Student: The target is a histidine kinase/HSP90-like ATPase domain-containing protein from Bacillota.

Target sequence: MNRTYKLIVDNISENISLVRLNTSFIASRLDFNIEEIEDIKVSVSEAVNYQLNISEKTEIEFLITNNEIQIDVINENLHKKEMNGTSDKFAKMILETLMDKVVFGEKKIHLSKKLKD

Starting nanobody, numbered sequentially along the chain: QVQLQESGGGLVQPGGSLRLSCAASGRTLRIFLSSWFRQAPGKEREFVATAFWNGKNKFYADSVQGRFTVSRDNAKNTVYLQMNSLKPEDTAVYYCAIVLYDPQMQRLDYWGQGTQVTVSS

Here is the predicted structure of the unmutated complex.
Amino acid sequence: MNRTYKLIVDNISENISLVRLNTSFIASRLDFNIEEIEDIKVSVSEAVNYQLNISEKTEIEFLITNNEIQIDVINENLHKKEMNGTSDKFAKMILETLMDKVVFGEKKIHLSKKLKD
Amino acid sequence: QVQLQESGGGLVQPGGSLRLSCAASGRTLRIFLSSWFRQAPGKEREFVATAFWNGKNKFYADSVQGRFTVSRDNAKNTVYLQMNSLKPEDTAVYYCAIVLYDPQMQRLDYWGQGTQVTVSS
Repeated sequence: MNRTYKLIVDNISENISLVRLNTSFIASRLDFNIEEIEDIKVSVSEAVNYQLNISEKTEIEFLITNNEIQIDVINENLHKKEMNGTSDKFAKMILETLMDKVVFGEKKIHLSKKLKD
Repeated sequence: QVQLQESGGGLVQPGGSLRLSCAASGRTLRIFLSSWFRQAPGKEREFVATAFWNGKNKFYADSVQGRFTVSRDNAKNTVYLQMNSLKPEDTAVYYCAIVLYDPQMQRLDYWGQGTQVTVSS
């Protein structure tokens, strides 16, 4: 049975801790270990940071399946982001290292992580 | 504030070796990742190597793969770049960078001042 969660907060750095708390709760619905849950939390905060201040709201959709968490960090203005050299390189490197799938779209960043066998 | 001090640069002949060090000082910190970048005169700063805090995830630019090794000593808050089989093309100013997260999970990127490496006969 798939479960969905949606979180909408002001797109300001002060709300990252709230995003992390909700991510931790949602990810704990699967049998991820402590390290994997922390990786998911860091990844969501990086995706939020990546698009910080280019919209008024941060919108995050979570999808939990039997063995996977999928996360969309949604920003309609994402395609208009001004690139920030090495900082953006760090963000992409972190996301791609910690998550199984990362897709930078025009209006969202898609992340997913699967349970290990 | 975190301050980074690079050392170990210098002049070396082609085929030689150098070990760069990057010591982090200031408040007590858990380094999430460390990276080395380099910049040759007239070129853009380019990625060299990265190591994550867990010691398992390390990445190298194609141009240095197999010749350079990144490591760190968590007890000393020091990051190392071992450079072997050096080539004239490795001549550049080498920069250390570290990434950490504050208690509010804001990412903080710190850069050193750079150390010159010159590979010439």

Tutor: Every structure and outcome here is a computed prediction, with no lab measurement behind it.

Student: What happens with Y101T and D109G, both in CDR3?

Tutor: Predicted affinity is lower. Y101 rests against the target's V42 and hydrogen-bonds to its E46, whereas the short threonine makes no lasting contact. Glycine at 109 gives up the contact with target F90, and the binder shifts, loosening its framework contacts. Either mutation could be responsible.

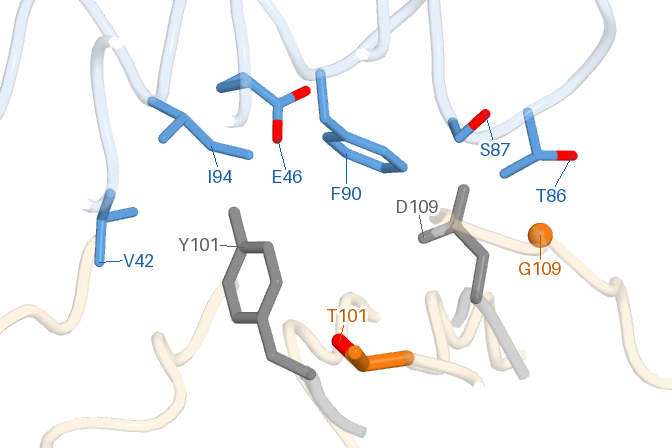
Y101T and D109G near target V42, E46 and F90, with old side chains gray, new ones orange and target residues blue. Dashes in these pictures mark polar contacts in a single prediction; the text follows the consensus of the predictions, so the two can differ.

Student: How about F52Y in CDR2, with F59N in the same loop?

Tutor: This mutant is expected to be a much weaker binder. F52 lies against target M93, I94 and T97, while tyrosine moves toward T97 and L98. The small, polar N59 only grazes T97, which F59 leans on. The binder's L33 and S35 also leave target F90, so lost hydrophobic contact may contribute.

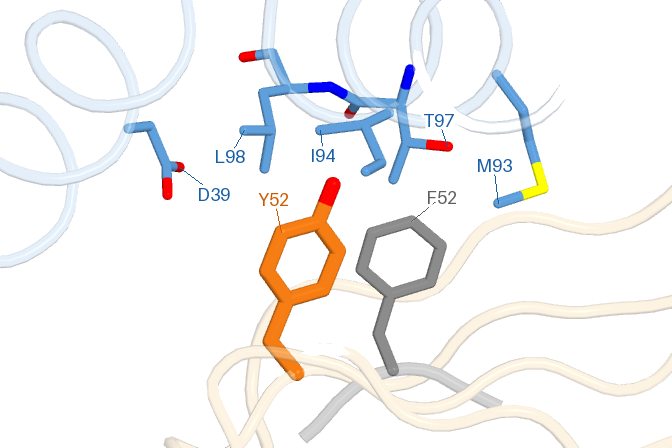
F52Y beside target M93, I94, T97 and L98.

Student: And F59S with V99I in CDR3?

Tutor: The calculation strongly disfavors the pair. The longer I99 keeps valine's contact with target F90 and adds I94, but S59 hardly reaches target T97, and CDR1 loses contacts with F90 and I94. Removing the ring at 59 may be costly, though this mutant doesn't isolate it.

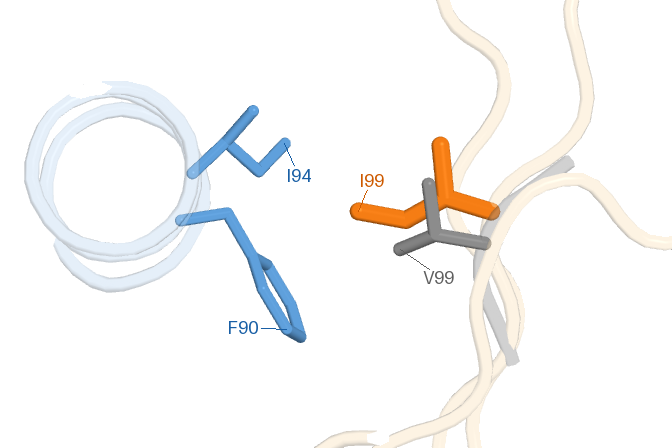
V99I next to target F90 and I94.

Student: What does F52M do by itself?

Tutor: Predicted binding is weaker. The flexible methionine stays hydrophobic and keeps target I94 and T97, but lets go of M93, while the binder's F32 picks up target L98. Those modest changes don't establish a cause.

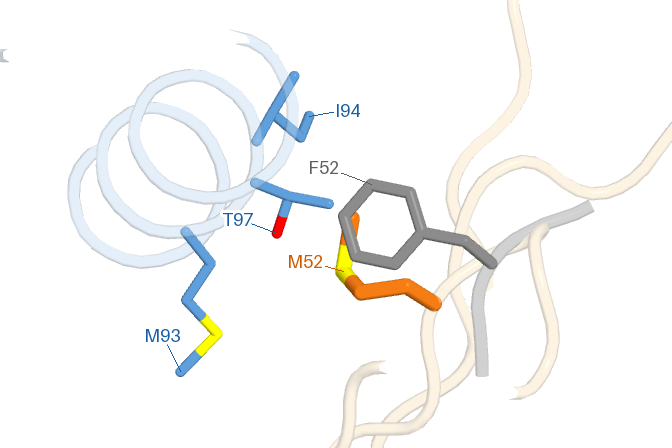
F52M with target M93, I94 and T97.

Student: What about F32I in CDR1, together with D109E?

Tutor: Predicted affinity increases, and this mutant becomes the parent sequence. I32 keeps the contact with target I94 but drops V42. E109 still lies against target F90 and, being a carbon longer than aspartate, reaches the target's S87 with a hydrogen bond. That bond is a plausible benefit, but the credit belongs to the pair.

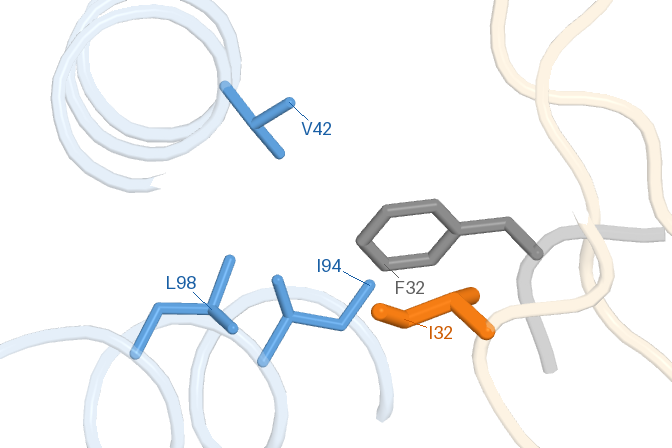
F32I among target V42, I94 and L98.

Student: From that parent sequence, how do I32L and F52H fare?

Tutor: Predicted affinity is much lower. L32 trades target I94 for L98. The more polar H52 leaves target M93, I94 and T97, instead touching L98 and hydrogen-bonding to D39. The new bond apparently doesn't make up for the rearrangement.

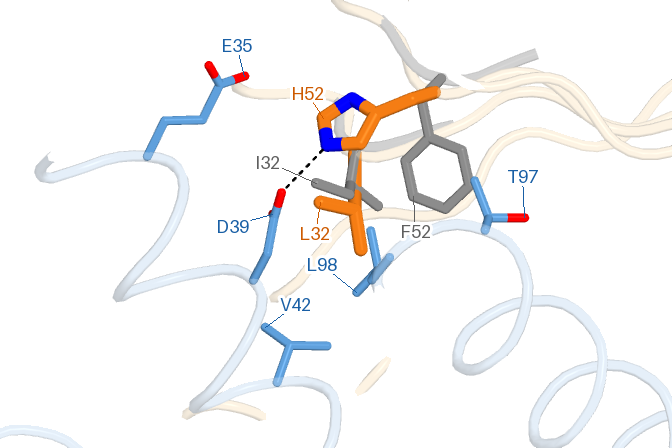
F52H and I32L near target D39, T97 and L98, with the old binder laid onto the new pose.

Student: What is the effect of R107Y in CDR3?

Tutor: The mutant is predicted to be a far weaker binder, and its position on the target is too uncertain to read contacts from. R107 forms a salt bridge with target E46 and hydrogen-bonds to target S87, including its backbone. Tyrosine has neither the positive charge nor arginine's several hydrogen-bond donors, so it probably can't replace that anchor.

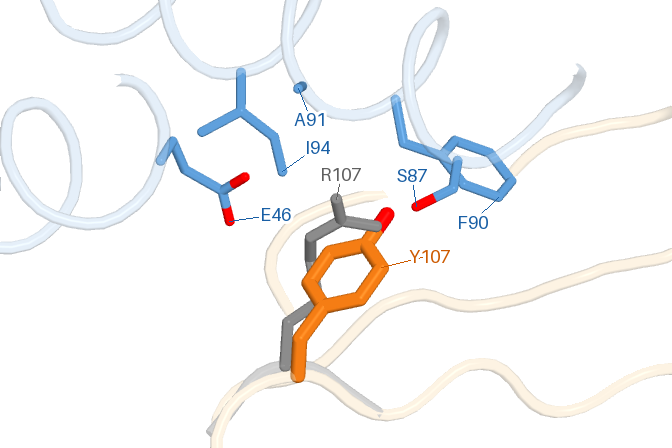
R107Y near target E46 and S87, with the mutant laid onto the earlier design's pose.

Student: And F52A?

Tutor: The calculation favors it, so it joins the parent sequence. Alanine touches only target T97, giving up M93 and I94. Elsewhere, the binder's L33 gains target M93, Y101 lies closer against E46, and M105 reaches E38, although a few other contacts fade. Removing the bulky ring may let the surrounding loops settle better on the target's helices.

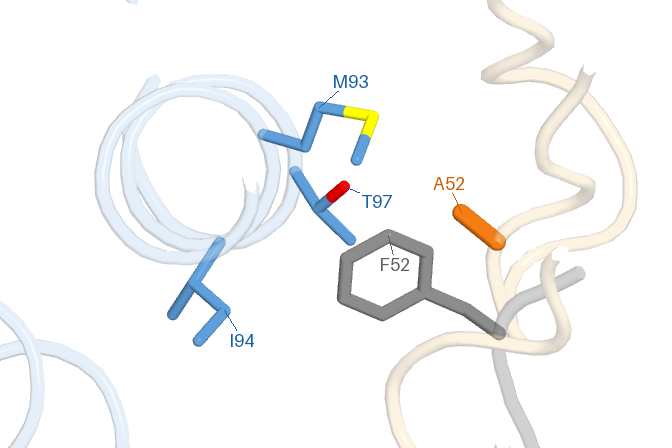
F52A beside target M93, I94 and T97.

Student: What does R30K do in CDR1?

Tutor: Predicted affinity is essentially unchanged, and the parent sequence keeps arginine. R30 forms salt bridges with the target's E35 and D39, while lysine holds only E35. Keeping a positive charge beside this acidic patch seems to be enough here.

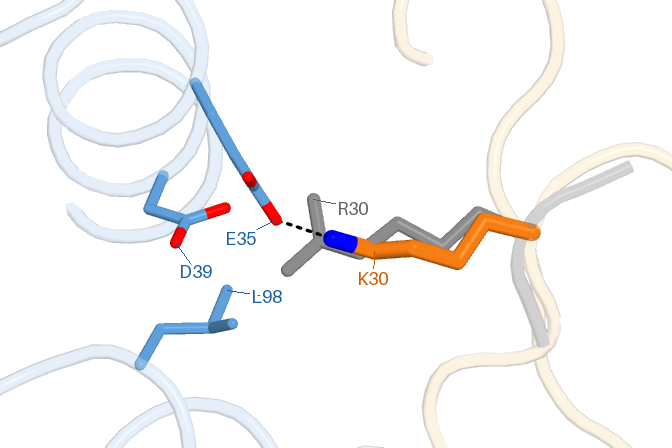
R30K facing target E35 and D39.

Student: How does F59H with Q106D in CDR3 turn out?

Tutor: Predicted affinity decreases. In the current parent sequence, F59 lies against target M93 and E96, and the smaller, more polar histidine holds neither. Q106 only brushes target R20, and aspartate makes no salt bridge there despite its opposite charge. Losing the phenylalanine contacts is a plausible cause, though Q106D may contribute.

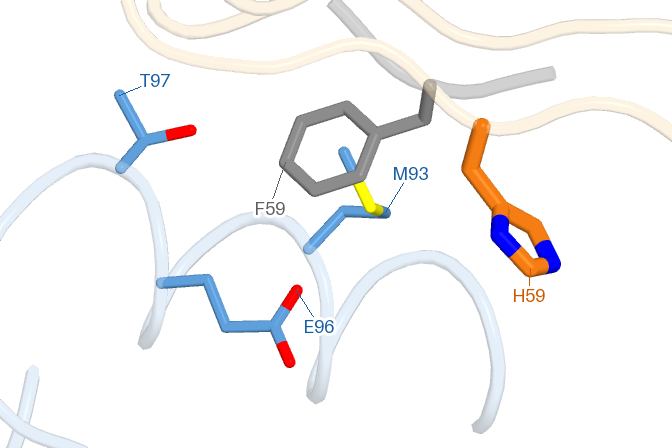
F59H near target M93, E96 and T97.

Student: What if R30K is combined with I32V?

Tutor: Predicted binding is much weaker. K30 now pairs with target D39 instead of E35. The shorter V32 contacts target I94 and L98, whereas I32 only skims L98 in the parent sequence. Since R30K alone is neutral, suspicion falls on I32V or the combination, but the contacts don't explain so large a drop.

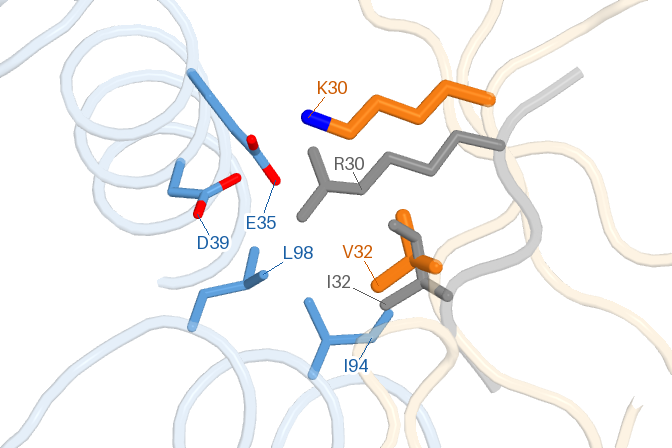
R30K and I32V with target E35, D39, I94 and L98.

Student: What about L33V in CDR1 and N54G in CDR2?

Tutor: These are heavily disfavored by the calculation. L33 nestles among the target's F90, M93 and I94, a hydrophobic patch on one helix, while the shorter valine reaches only T97. G54 loses just a faint contact with T97, and the binder's M105 comes away from target E38 and K41. Leucine's lost reach looks the likelier cause.

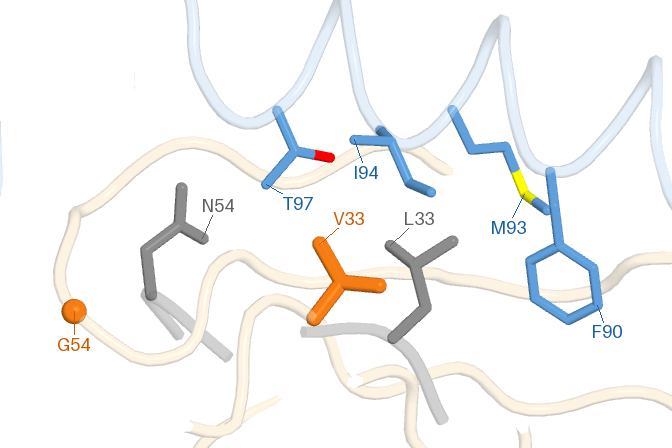
L33V and N54G near target F90, M93, I94 and T97.

Student: And R30N with Y101L?

Tutor: The result is expected to be a weaker binder. Neutral N30 loses the salt bridges to target E35 and D39. L101 keeps target V42 but loses I94 and E46, having no hydroxyl to bond with the glutamate. Both mutations remove polar links to acidic residues, and their costs can't be separated.

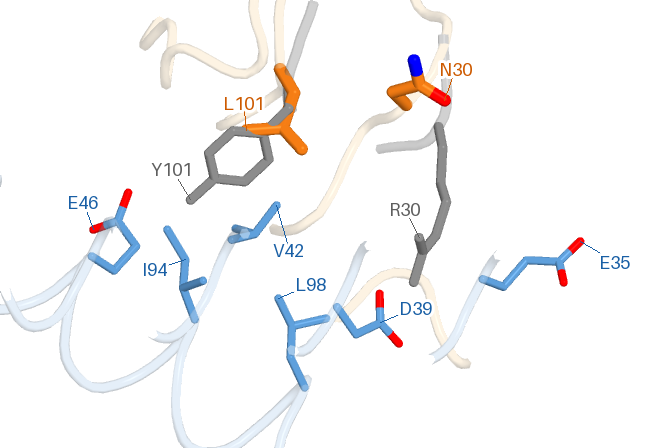
Y101L and R30N with target E35, D39, V42, E46 and I94.

Student: What happens with A52T?

Tutor: Predicted affinity falls sharply. Threonine touches target T97 just as alanine does, so the contacts offer no explanation. Its branched side chain might crowd the loop or alter its shape, but that is only an inference.

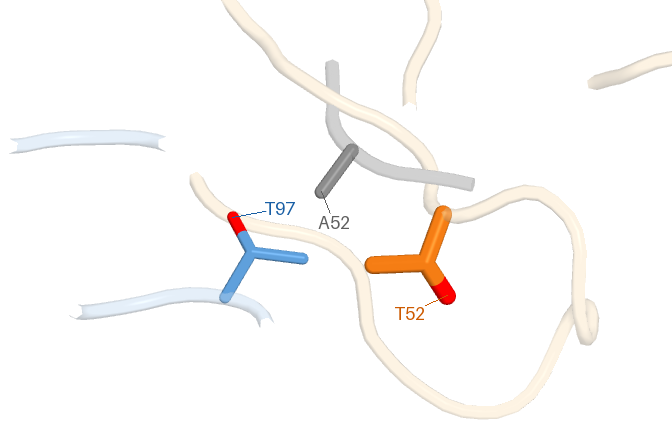
A52T next to target T97.

Student: How do W53L and N54G do together in CDR2?

Tutor: Predicted binding is stronger, and both enter the parent sequence. The large W53 only grazes target E35, T97 and L98, while leucine settles against T97. G54 has no lasting contact, though glycine may give the loop freedom to turn. N54G also appears in the disfavored L33V mutant, and neither comparison reveals its own effect.

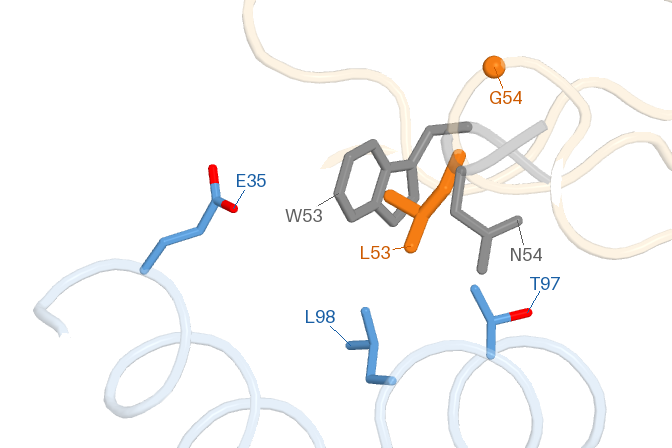
W53L and N54G near target E35, T97 and L98.

Student: What do L33D and L53R do to that parent sequence?

Tutor: Predicted affinity is far lower. D33 keeps target M93 and hydrogen-bonds to T97 and the backbone of I94, but loses leucine's hydrophobic contact with F90 and I94. R53 leaves T97 for a salt bridge with target D39. A charge against the hydrophobic patch probably costs more than these polar bonds return, though R53 may share the blame.

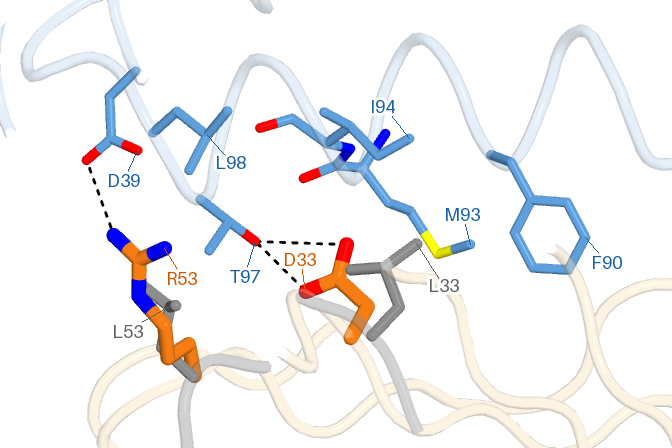
L33D and L53R among target D39, F90, M93, I94 and T97.

Student: What about S35M in CDR1 with Y101F?

Tutor: The calculation disfavors this mutant by a wide margin and gives no reliable placement on the target. Phenylalanine lacks the hydroxyl that Y101 offers to target E46. S35 sits just at the edge of target F90 and M93, where methionine may be too big. Both explanations remain conjecture.

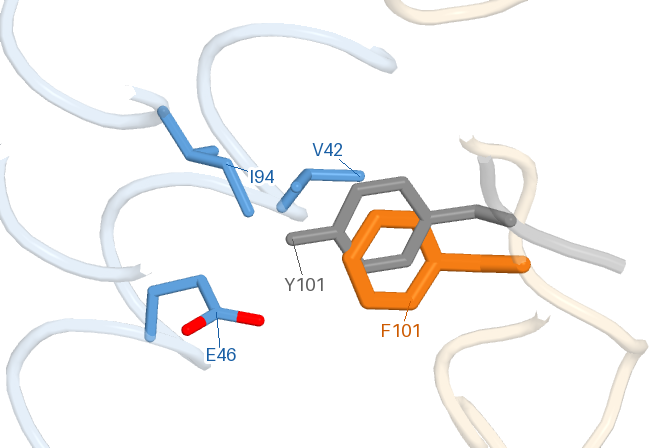
Y101F near target V42, E46 and I94.

Student: And Y101M alone?

Tutor: Predicted affinity decreases. Methionine still lies against target V42 and E46, but the hydrogen bond to E46 and the contact with I94 disappear. This single mutation suggests that tyrosine's ring and hydroxyl together suit the site, consistent with the paired mutants carrying threonine, leucine or phenylalanine.

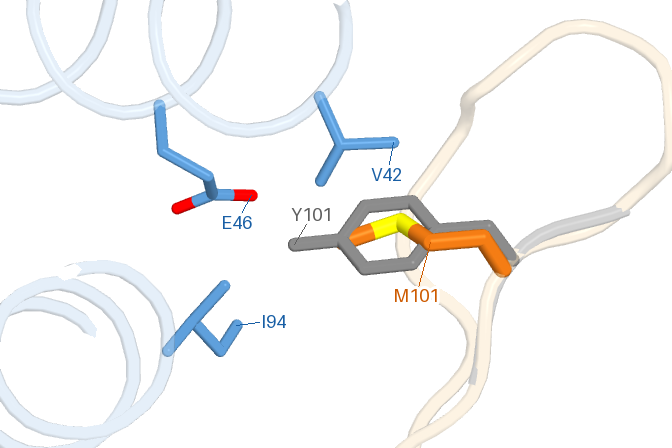
Y101M beside target V42, E46 and I94.

Student: How about T50Y and F59I in CDR2?

Tutor: Predicted binding is weaker. Y50 touches target M93, as threonine already does, while I59 loses M93 and E96. The binder's F47 also leaves target K89, and its L53 leaves T97. Isoleucine is hydrophobic but may lack the ring's reach, or the bulky tyrosine may displace its neighbors.

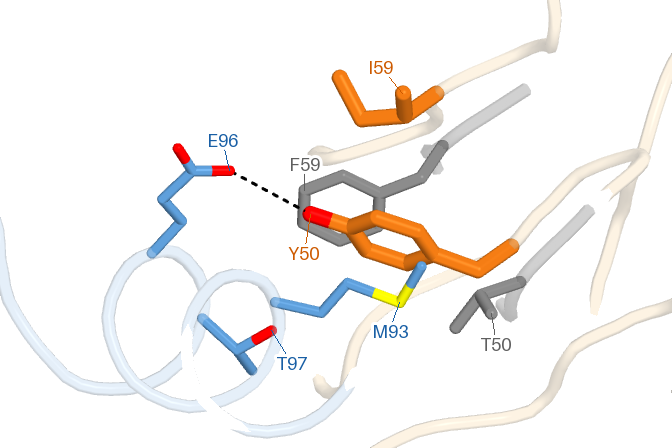
T50Y and F59I near target M93, E96 and T97.

Student: Which design is best overall?

Tutor: The one carrying F32I, F52A, W53L, N54G and D109E. Its predicted affinity is much higher than the starting nanobody's, and its modelled interface is confident.

Final sequence: QVQLQESGGGLVQPGGSLRLSCAASGRTLRIILSSWFRQAPGKEREFVATAALGGKNKFYADSVQGRFTVSRDNAKNTVYLQMNSLKPEDTAVYYCAIVLYDPQMQRLEYWGQGTQVTVSS

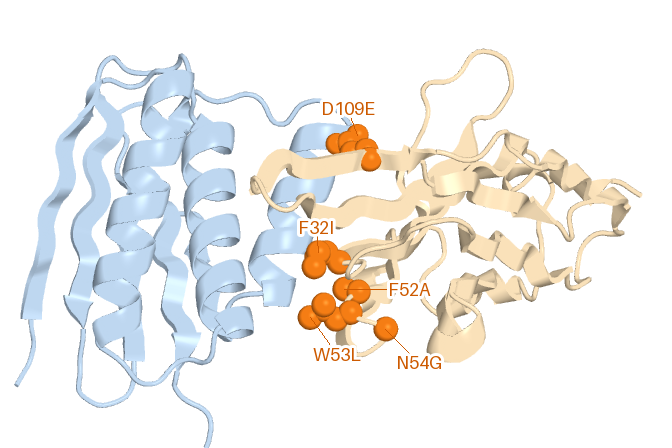
The final complex, with the target pale blue, the binder pale orange and side chains that differ from the start as orange spheres.

Student: So what does this target want from a binder?

Tutor: The predictions favor hydrophobic cover for the target's helical F90, M93 and I94. The binder's L33 spans that patch, supported by V99, T50 and the framework aromatics F37, F47 and W111. F59 lies against target M93 and E96, and every replacement is disfavored, though always alongside another mutation.

Around that core, the predictions favor specific polar partners: tyrosine at binder position 101 and arginine at 107 for target E46, with R107 also bonding to S87. A positive residue at 30 suits target E35 and D39. Isoleucine at 32 and glutamate at 109 are favored as a pair.

Near target T97, the calculation prefers a trimmed CDR2, with alanine at 52 and the combination of leucine at 53 and glycine at 54. It argues against replacing Y101 or R107, putting threonine at 52, and probably shortening or charging L33. Avoid giving up the hydrophobic patch for new polar bonds, since those bonds don't rescue predicted affinity in these mutants.